A nanobody against a Nocardia puris K Homology domain-containing protein

The target was a K Homology domain-containing protein from Nocardia puris, possibly a single domain of it. The site was a set of strands and their adjoining loops. Every structure and binding effect described here was a computational prediction, not a measurement.

Target: MAERRSSATETVTIGTTIYTVAMSTFVATLTGPRGATYTAVENIRSGTWSVITGSGRPLTVGGRVVRMRRHGNQFEVLGPAGPHSR

Starting nanobody: EVQLLESGGGLVQPGGSLRLSCAASGRTSRIYAMGWFRQAPGKGREFVATIRWRDGSTYYGDSVKGRFTISRDNSKNTAYLQMNSLRAEDTAVYYCAAIAWGSGDRDDDDYYIYWGQGTQVTVSS

Here is the predicted structure of the unmutated complex.
């Protein structure tokens, strides 16, 4: 089956880090500025996408698991728990 | 939990071939995809290939596209990585990965990667 078809030089910013996105039908590879690779996959029940770090754990920002929604070849990072913070 | 049993690594000449196997056990009904990552000395872990469990769709990293083929055996919960045209830069520890959703103490939407123990592949130059 065809992999990525055209130059999807898409990016997504998660936290303060900008990742290059390589999208396929069921998985995306997010490549950070130093070449580290994270994996994004769709949860078919919710339709949102999870990001999994190299350690195998879900990516978090501010203590909350990162979730994204796919729009074509772009990702929208869904709001975190808010500025909560402390 | 998902446990992974890897086999198939070793020493091979440039241009040669190896086939890696990874058998999953445990809560295998939660597996979304299986695949391989690799890590060479002094480098980060690099994505190699993945196969979606439900329908067999595949995706490859640019560095291995056209040389490596990932596949699965429906009856054995086992993924295979056929590595052809091997080069010195393919030398690395290869880690089988199962992408599966968690349950119990975590949100149902959370996916994790469960790692195998790693298998050394050495391509002698």
């Amino acid at each position: 089956m065809a992999e990525r078809r055209s130059s999807a030089t898409e990016t997504v910013t998660i936290g303060t880090t900008i990742y290059t996105v390589a999208m396929s039908t069921f998985v995306a590879t997010l490549t950070g500025p130093r070449g580290a690779t994270y994996t994004a996959v769709e949860n078919i029940r919710s339709g949102t996408w999870s990001v999994i770090t190299g350690s195998g754990r879900p990516l978090t920002v501010g203590g909350r698991v990162v979730r994204m929604r796919r729009h074509g070849n772009q990702f929208e990072v869904l709001g975190p728990a808010g500025p909560h913070s402390r | 939990e998902v446990q992974l049993l890897e086999s198939g690594g070793g020493l091979v000449q440039p241009g040669g071939s190896l086939r890696l196997s990874c058998a999953a056990s445990g809560r295998t009904s939660r597996i979304y995809a299986m695949g391989w990552f690799r890590q060479a000395p002094g480098k980060g872990r690099e994505f190699v290939a993945t196969i979606r469990w439900r329908d067999g769709s595949t995706y490859y990293g640019d560095s291995v596209k056209g040389r490596f083929t990932i596949s699965r055996d429906n009856s054995k919960n086992t993924a295979y990585l056929q590595m052809n045209s091997l080069r010195a830069e393919d030398t690395a520890v290869y880690y089988c990965a199962a992408i599966a959703w968690g349950s119990g103490d975590r949100d149902d939407d959370d996916y994790y990667i469960y790692w195998g123990q790693g298998t050394q592949v050495t391509v002698s130059s």

Numbering ran sequentially along each chain, without an antibody scheme. Residues belong to the nanobody unless marked as the target's. Each step was compared with the baseline, the best design up to then, which changed only where stated.

Step 1 was Ile51Thr/Arg106Ser/Tyr112Lys. In CDR2, Ile51 grazed target Phe26; in CDR3, Arg106 had no steady contact and Tyr112 lay against target Pro58. The predicted interface was worse than the baseline's. No reliable pose emerged, although losing an aromatic ring against proline was one plausible cost.

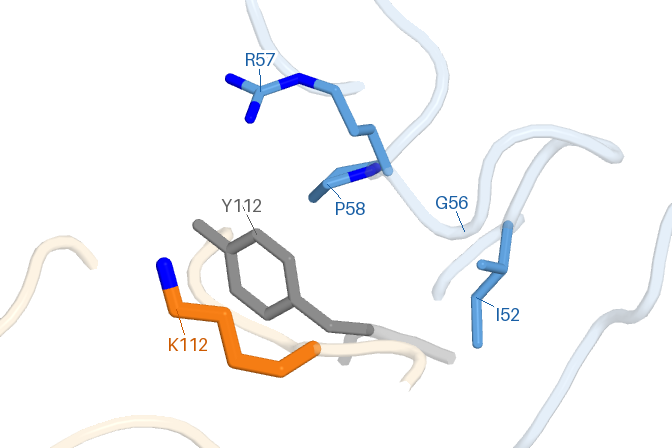
Tyr112Lys overlaid on the earlier pose near target Ile52, Gly56, Arg57 and Pro58, with the old side chain gray, the new one orange and target residues blue. Throughout, dashed lines are the polar contacts of just the one model drawn; the text counts only contacts that most of the models share.

Step 2, Arg54Val/Tyr112Thr, replaced a CDR2 arginine that brushed target Ile44 and the tyrosine on target Pro58. The pair was a predicted setback for binding. Neither new residue held a contact, and Tyr32 in CDR1 lost target Phe26 and Val41. New packing by framework Phe37 and by Trp115 apparently did not compensate.

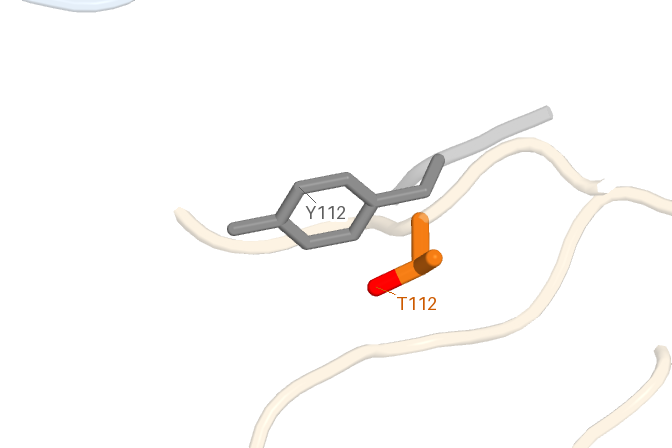
Tyr112Thr, with the old binder overlaid on the new pose and no target residue near enough to draw.

Step 3 was Ile51Asp/Ile99Val, at the residue grazing target Phe26 and a CDR3 residue resting on target Val41. The mutant was expected to bind far less avidly than the baseline. It could not be placed with confidence. Position 51 usually faces into an antibody's core, where a charge would be costly, but the shorter valine may also have mattered.

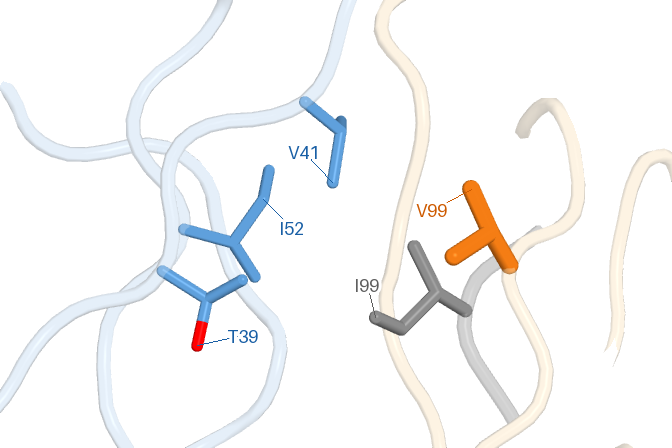
Ile99Val near target Thr39, Val41 and Ile52.

Step 4 was Trp101Leu/Ile113Ala, both in CDR3. Trp101 only skimmed target Arg45, while Ile113 packed against target Ile52 and Gly56 and made a backbone-to-backbone hydrogen bond with that glycine. The modelled interface came out poorer than the baseline's. The pose was uncertain, but alanine probably offered too little surface to cover target Ile52.

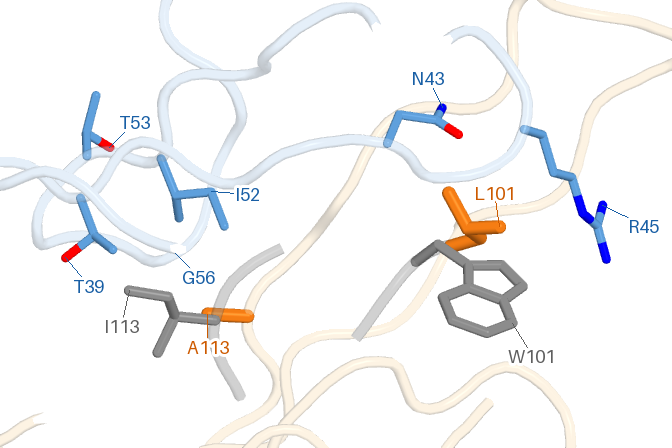
Ile113Ala and Trp101Leu near target Thr39, Asn43, Arg45, Ile52 and Gly56.

Step 5 was Asp110Ile/Tyr111Gln. In CDR3, Asp110 met target Pro58 and Val65 and formed a salt bridge with target Arg67. Tyr111 covered target Val41, Asn43 and Ile52 and hydrogen-bonded to the backbone of target Glu42. Together the substitutions were computed to hinder binding. No dependable pose was found; giving up either the charge pair or the ring could have been responsible.

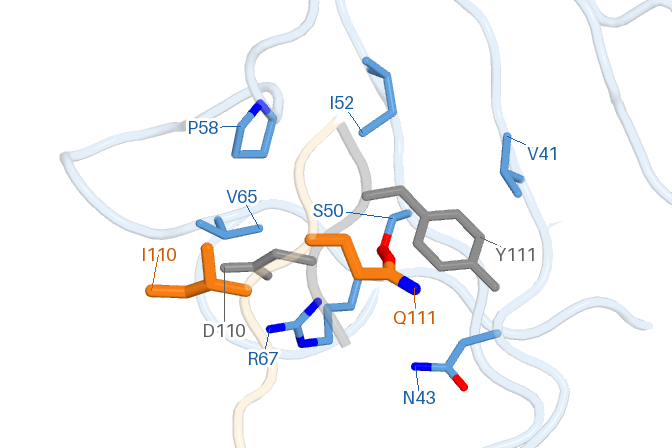
Tyr111Gln and Asp110Ile near target Val41, Asn43, Ile52, Pro58, Val65 and Arg67.

Step 6 was Arg52Leu/Asp108Asn. Arg52 in CDR2 lay on target Phe26, and Asp108 in CDR3 was just within reach of target Arg45. This mutant was predicted to bind more avidly, and it became the baseline. The pose shifted: Leu52 packed on target Phe26 and Ile44, while Asn108 only brushed target Arg67. Ala33 joined the cluster around target Phe26, and framework Phe37 and Phe47 reached target Thr39 and Ser24, respectively, though Ser57 and Tyr59 gave up earlier contacts. Leucine plausibly suited this nonpolar patch better than a charged residue, but neither substitution was tested alone.

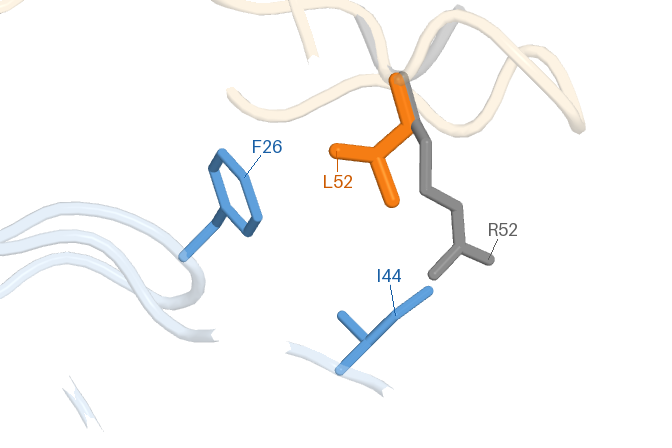
Arg52Leu near target Phe26 and Ile44, with the old binder overlaid on the new pose.

Step 7 was Tyr59Ile/Asp109Asn/Tyr111Arg. Tyr59 in CDR2 now rested on target Thr25 and Phe26. Asp109 in CDR3 hydrogen-bonded to target Asn43 and Ser50 and paired with target Arg67, and Tyr111 touched target Asn43 and Ile52. The predicted interface was far worse than the baseline's. No pose was trustworthy. Removing an acid and adding a base beside an arginine-rich surface may have contributed.

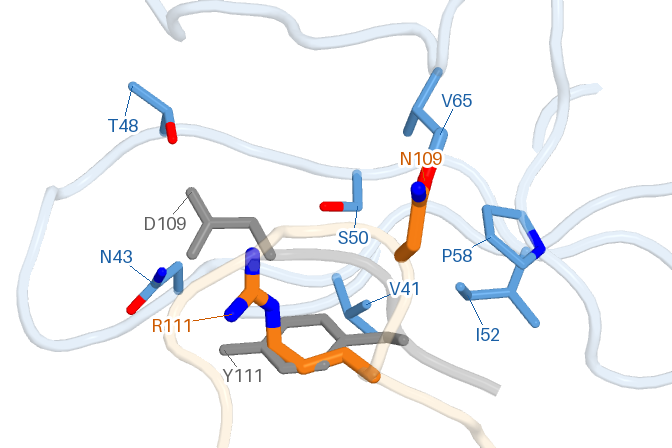
Tyr111Arg and Asp109Asn near target Val41, Asn43, Ser50 and Ile52.

Step 8 was Ile113Leu alone, where isoleucine packed on target Thr39 and Ile52 and kept its backbone bond to target Gly56. The substitution was a predicted improvement for binding and was carried forward. Leucine kept the same partners, while Phe37 lost target Thr39 and Asp109 lost its bond to target Asn43. The contacts did not explain the gain.

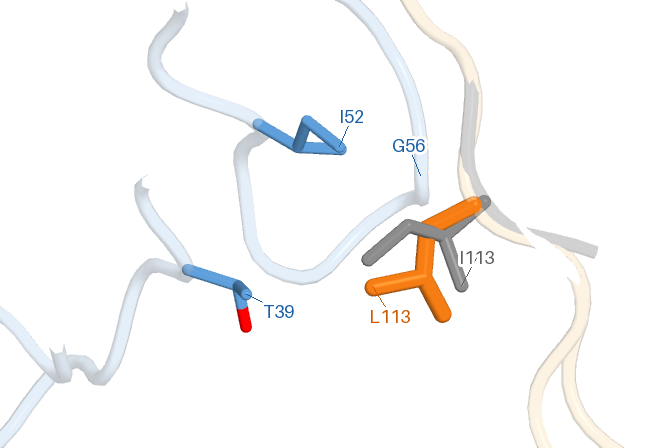
Ile113Leu near target Thr39, Ile52 and Gly56.

Step 9 was Thr50Phe/Tyr111Ile. Thr50 in CDR2 touched target Phe26; Tyr111 spanned target Val41, Asn43 and Ile52, with a hydrogen bond to the asparagine. The mutant was expected to bind less avidly than the baseline. Phe50 stayed on target Phe26, and Ile111 met target Asn43 and Ser50 but not Ile52. Tyr32 lost target Phe26 and Leu52 lost target Ile44, so the added ring may have crowded that cluster.

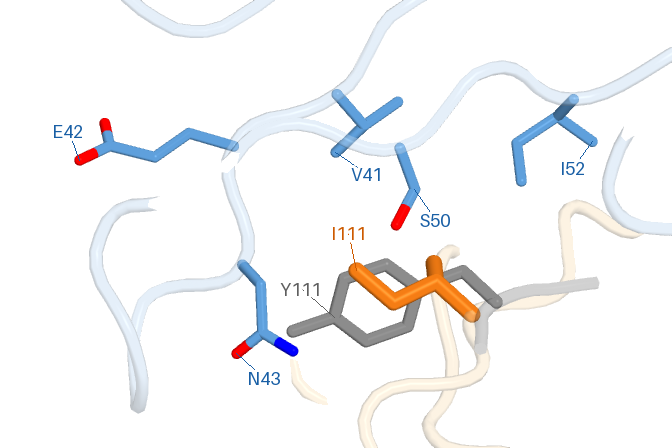
Tyr111Ile near target Val41, Asn43, Ser50 and Ile52.

Step 10 was Tyr32Arg/Asp109Val. Tyr32 packed on target Phe26 and hydrogen-bonded to the backbone of target Glu42 and Ile44, whereas Asp109 now barely reached target Arg67. The modelled interface fell far below the baseline's. The pose could not be resolved. Arginine likely could not replace both the packing and the bonding of tyrosine, and the design had also lost an acid.

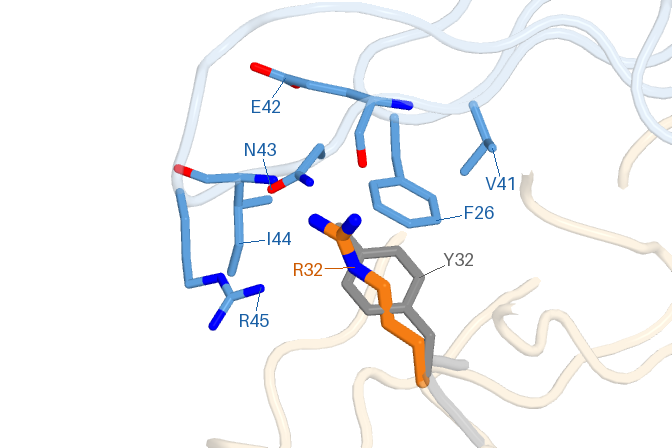
Tyr32Arg overlaid on the earlier pose near target Phe26, Glu42, Ile44 and Arg45.

Step 11 was Leu52Arg/Asp109Glu/Tyr111Asp. Leu52 sat on target Phe26 and Ile44, Asp109 skimmed target Arg67, and Tyr111 lay over target Val41, Asn43 and Ile52. The combination was a large predicted setback for binding. It gave no credible pose, perhaps because charges replaced two side chains that covered nonpolar surface.

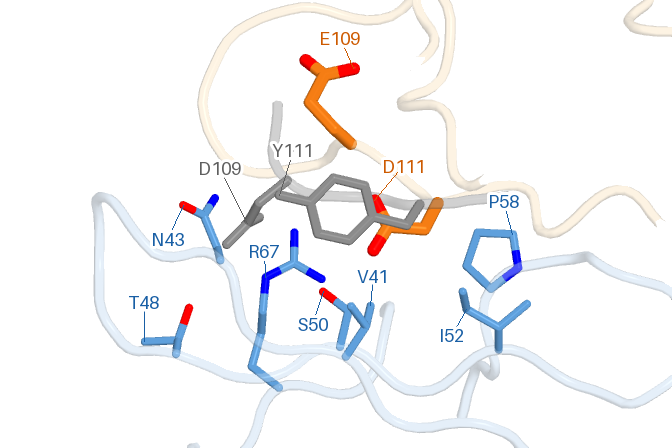
Tyr111Asp and Asp109Glu overlaid on the earlier pose near target Val41, Asn43, Ile52 and Arg67.

Step 12, Ala33Ile/Thr50Trp/Leu52Val, changed three residues that all touched target Phe26, with Leu52 also reaching target Ile44. The mutant was predicted to bind less avidly than the baseline. Ile33 and Val52 stayed on target Phe26, but valine missed target Ile44 and Trp50 met target Val27 instead, which Phe47 lost. As in step 9, bulk at position 50 may have disturbed its neighbors.

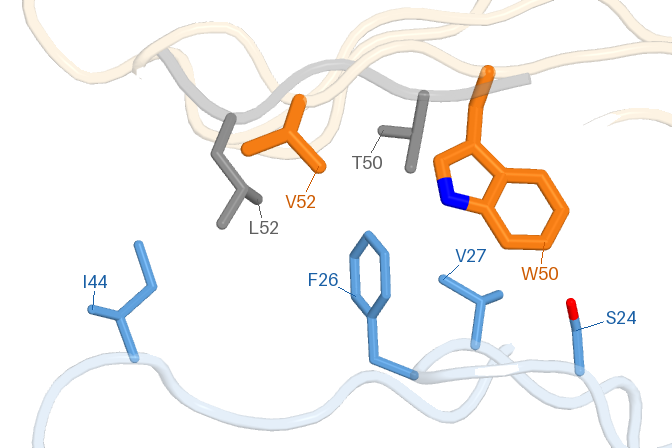
Thr50Trp and Leu52Val near target Ser24, Phe26, Val27 and Ile44.

Step 13 was Trp101Phe/Tyr111Val/Leu113Ile. Trp101 had no steady partner, Tyr111 still covered target Val41, Asn43 and Ile52, and Leu113 held target Thr39, Ile52 and Gly56. The predicted interface was better, and this design became the baseline. Phe101 settled against target Asn43, Ile44 and Arg45, Val111 packed on target Asn43, Ser50 and Ile52, and the restored Ile113 kept leucine's contacts. Asp109 gained a backbone hydrogen bond to target Asn43, although Leu52 lost target Ile44. Smaller hydrophobic residues at 101 and 111 may have let CDR3 fit more closely, but their shares could not be separated.

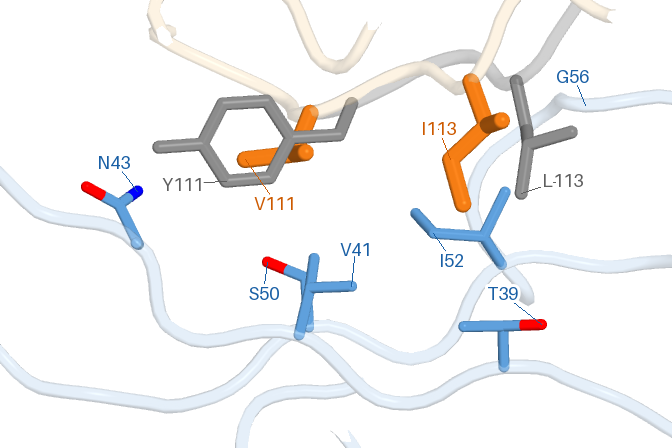
Tyr111Val and Leu113Ile near target Thr39, Asn43, Ser50, Ile52 and Gly56.

Step 14 was Tyr59Arg/Asn108Tyr. Tyr59 lay on target Thr25 and Phe26, and Asn108 had no lasting contact. In this binder, the pair was computed to weaken binding. Arg59 kept the same partners, Tyr108 packed on target Arg45 and made a backbone hydrogen bond to target Asn43, and Asp109 paired with target Arg67. These added contacts left the loss unexplained, though arginine may have been a poorer partner for target Phe26.

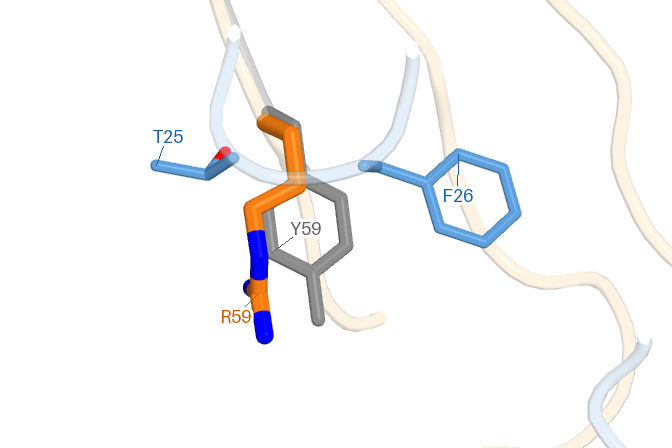
Tyr59Arg near target Thr25 and Phe26.

Step 15 was Val111Ser alone, at the valine packed against target Asn43, Ser50 and Ile52. The mutant was expected to bind less avidly than the baseline. Serine made a backbone hydrogen bond to target Ser50 but lost the packing. Tyr112 also left target Arg57, and Ile113 lost its bond to target Gly56, suggesting that nonpolar contact at 111 helped seat this stretch of CDR3.

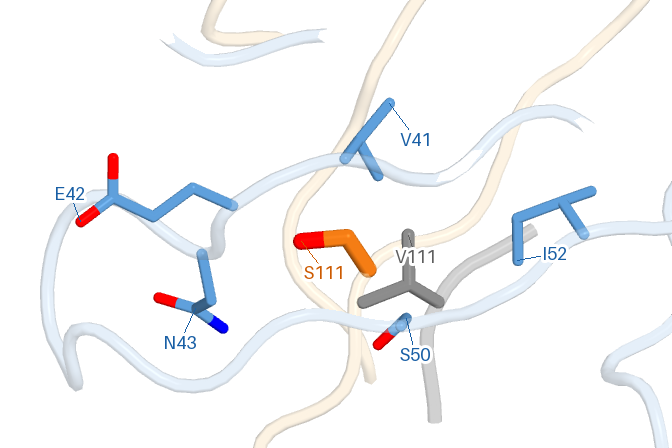
Val111Ser near target Val41, Asn43, Ser50 and Ile52.

Step 16 was Phe101Asp alone, replacing the ring that lay across target Asn43, Ile44 and Arg45. The modelled interface was far worse than the baseline's. Aspartate formed a salt bridge with target Arg45 but gave up the packing, and Thr50 lost target Phe26. A charge pair apparently could not substitute for the ring's coverage of this loop.

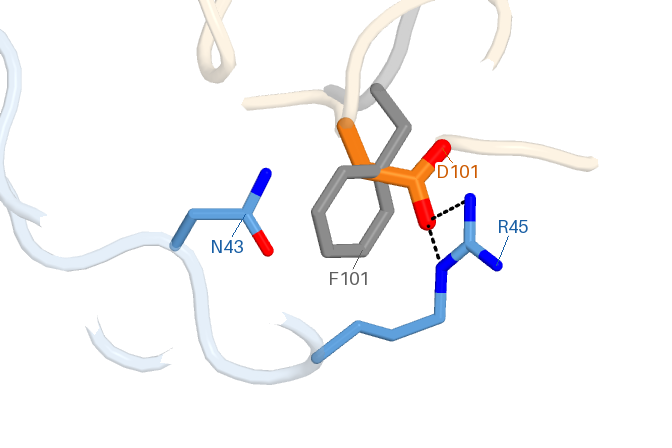
Phe101Asp near target Asn43 and Arg45, with the old binder overlaid on the new pose.

The best design overall was that of step 13, which differed from the start by Arg52Leu/Trp101Phe/Asp108Asn/Tyr111Val. It was predicted to bind far better than the starting nanobody, with moderate confidence in the modelled interface.

Final nanobody: EVQLLESGGGLVQPGGSLRLSCAASGRTSRIYAMGWFRQAPGKGREFVATILWRDGSTYYGDSVKGRFTISRDNSKNTAYLQMNSLRAEDTAVYYCAAIAFGSGDRDNDDVYIYWGQGTQVTVSS

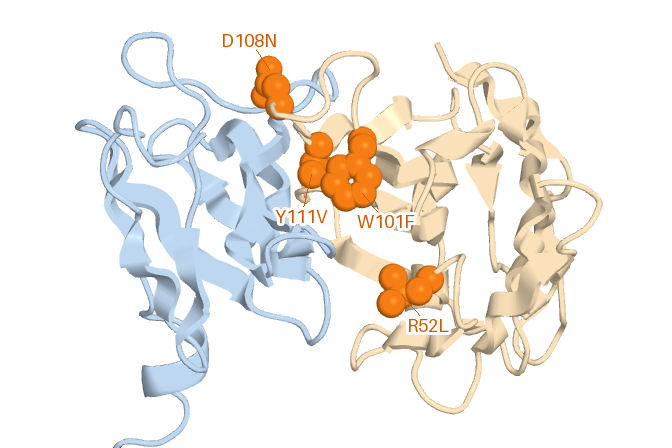
The whole final complex, with the target pale blue, the binder pale orange and side chains that differ from the start shown as orange spheres.

Taken together, the predictions favored a largely nonpolar grip on this target. Target Phe26 was surrounded by Tyr32, Ala33, Thr50, Leu52 and Tyr59, with framework Phe47 and Phe37 touching nearby. Designs fared better with tyrosines at 32 and 59, small residues at 33 and 50 and leucine at 52, although all this evidence came from combined substitutions.

In CDR3, the single substitutions gave the clearest guidance: an aromatic ring rather than an acid at 101 against target Asn43 to Arg45, valine rather than serine at 111, and leucine or isoleucine at 113 over target Ile52, with the backbone bonded to target Gly56. Ile99 on target Val41, Asp110 and Tyr112 on target Pro58, and Asp109 paired with target Arg45 completed the interface. The predictions argued against bulky rings at 50, charges in place of packing residues, and trading nonpolar contact for a lone hydrogen bond or salt bridge.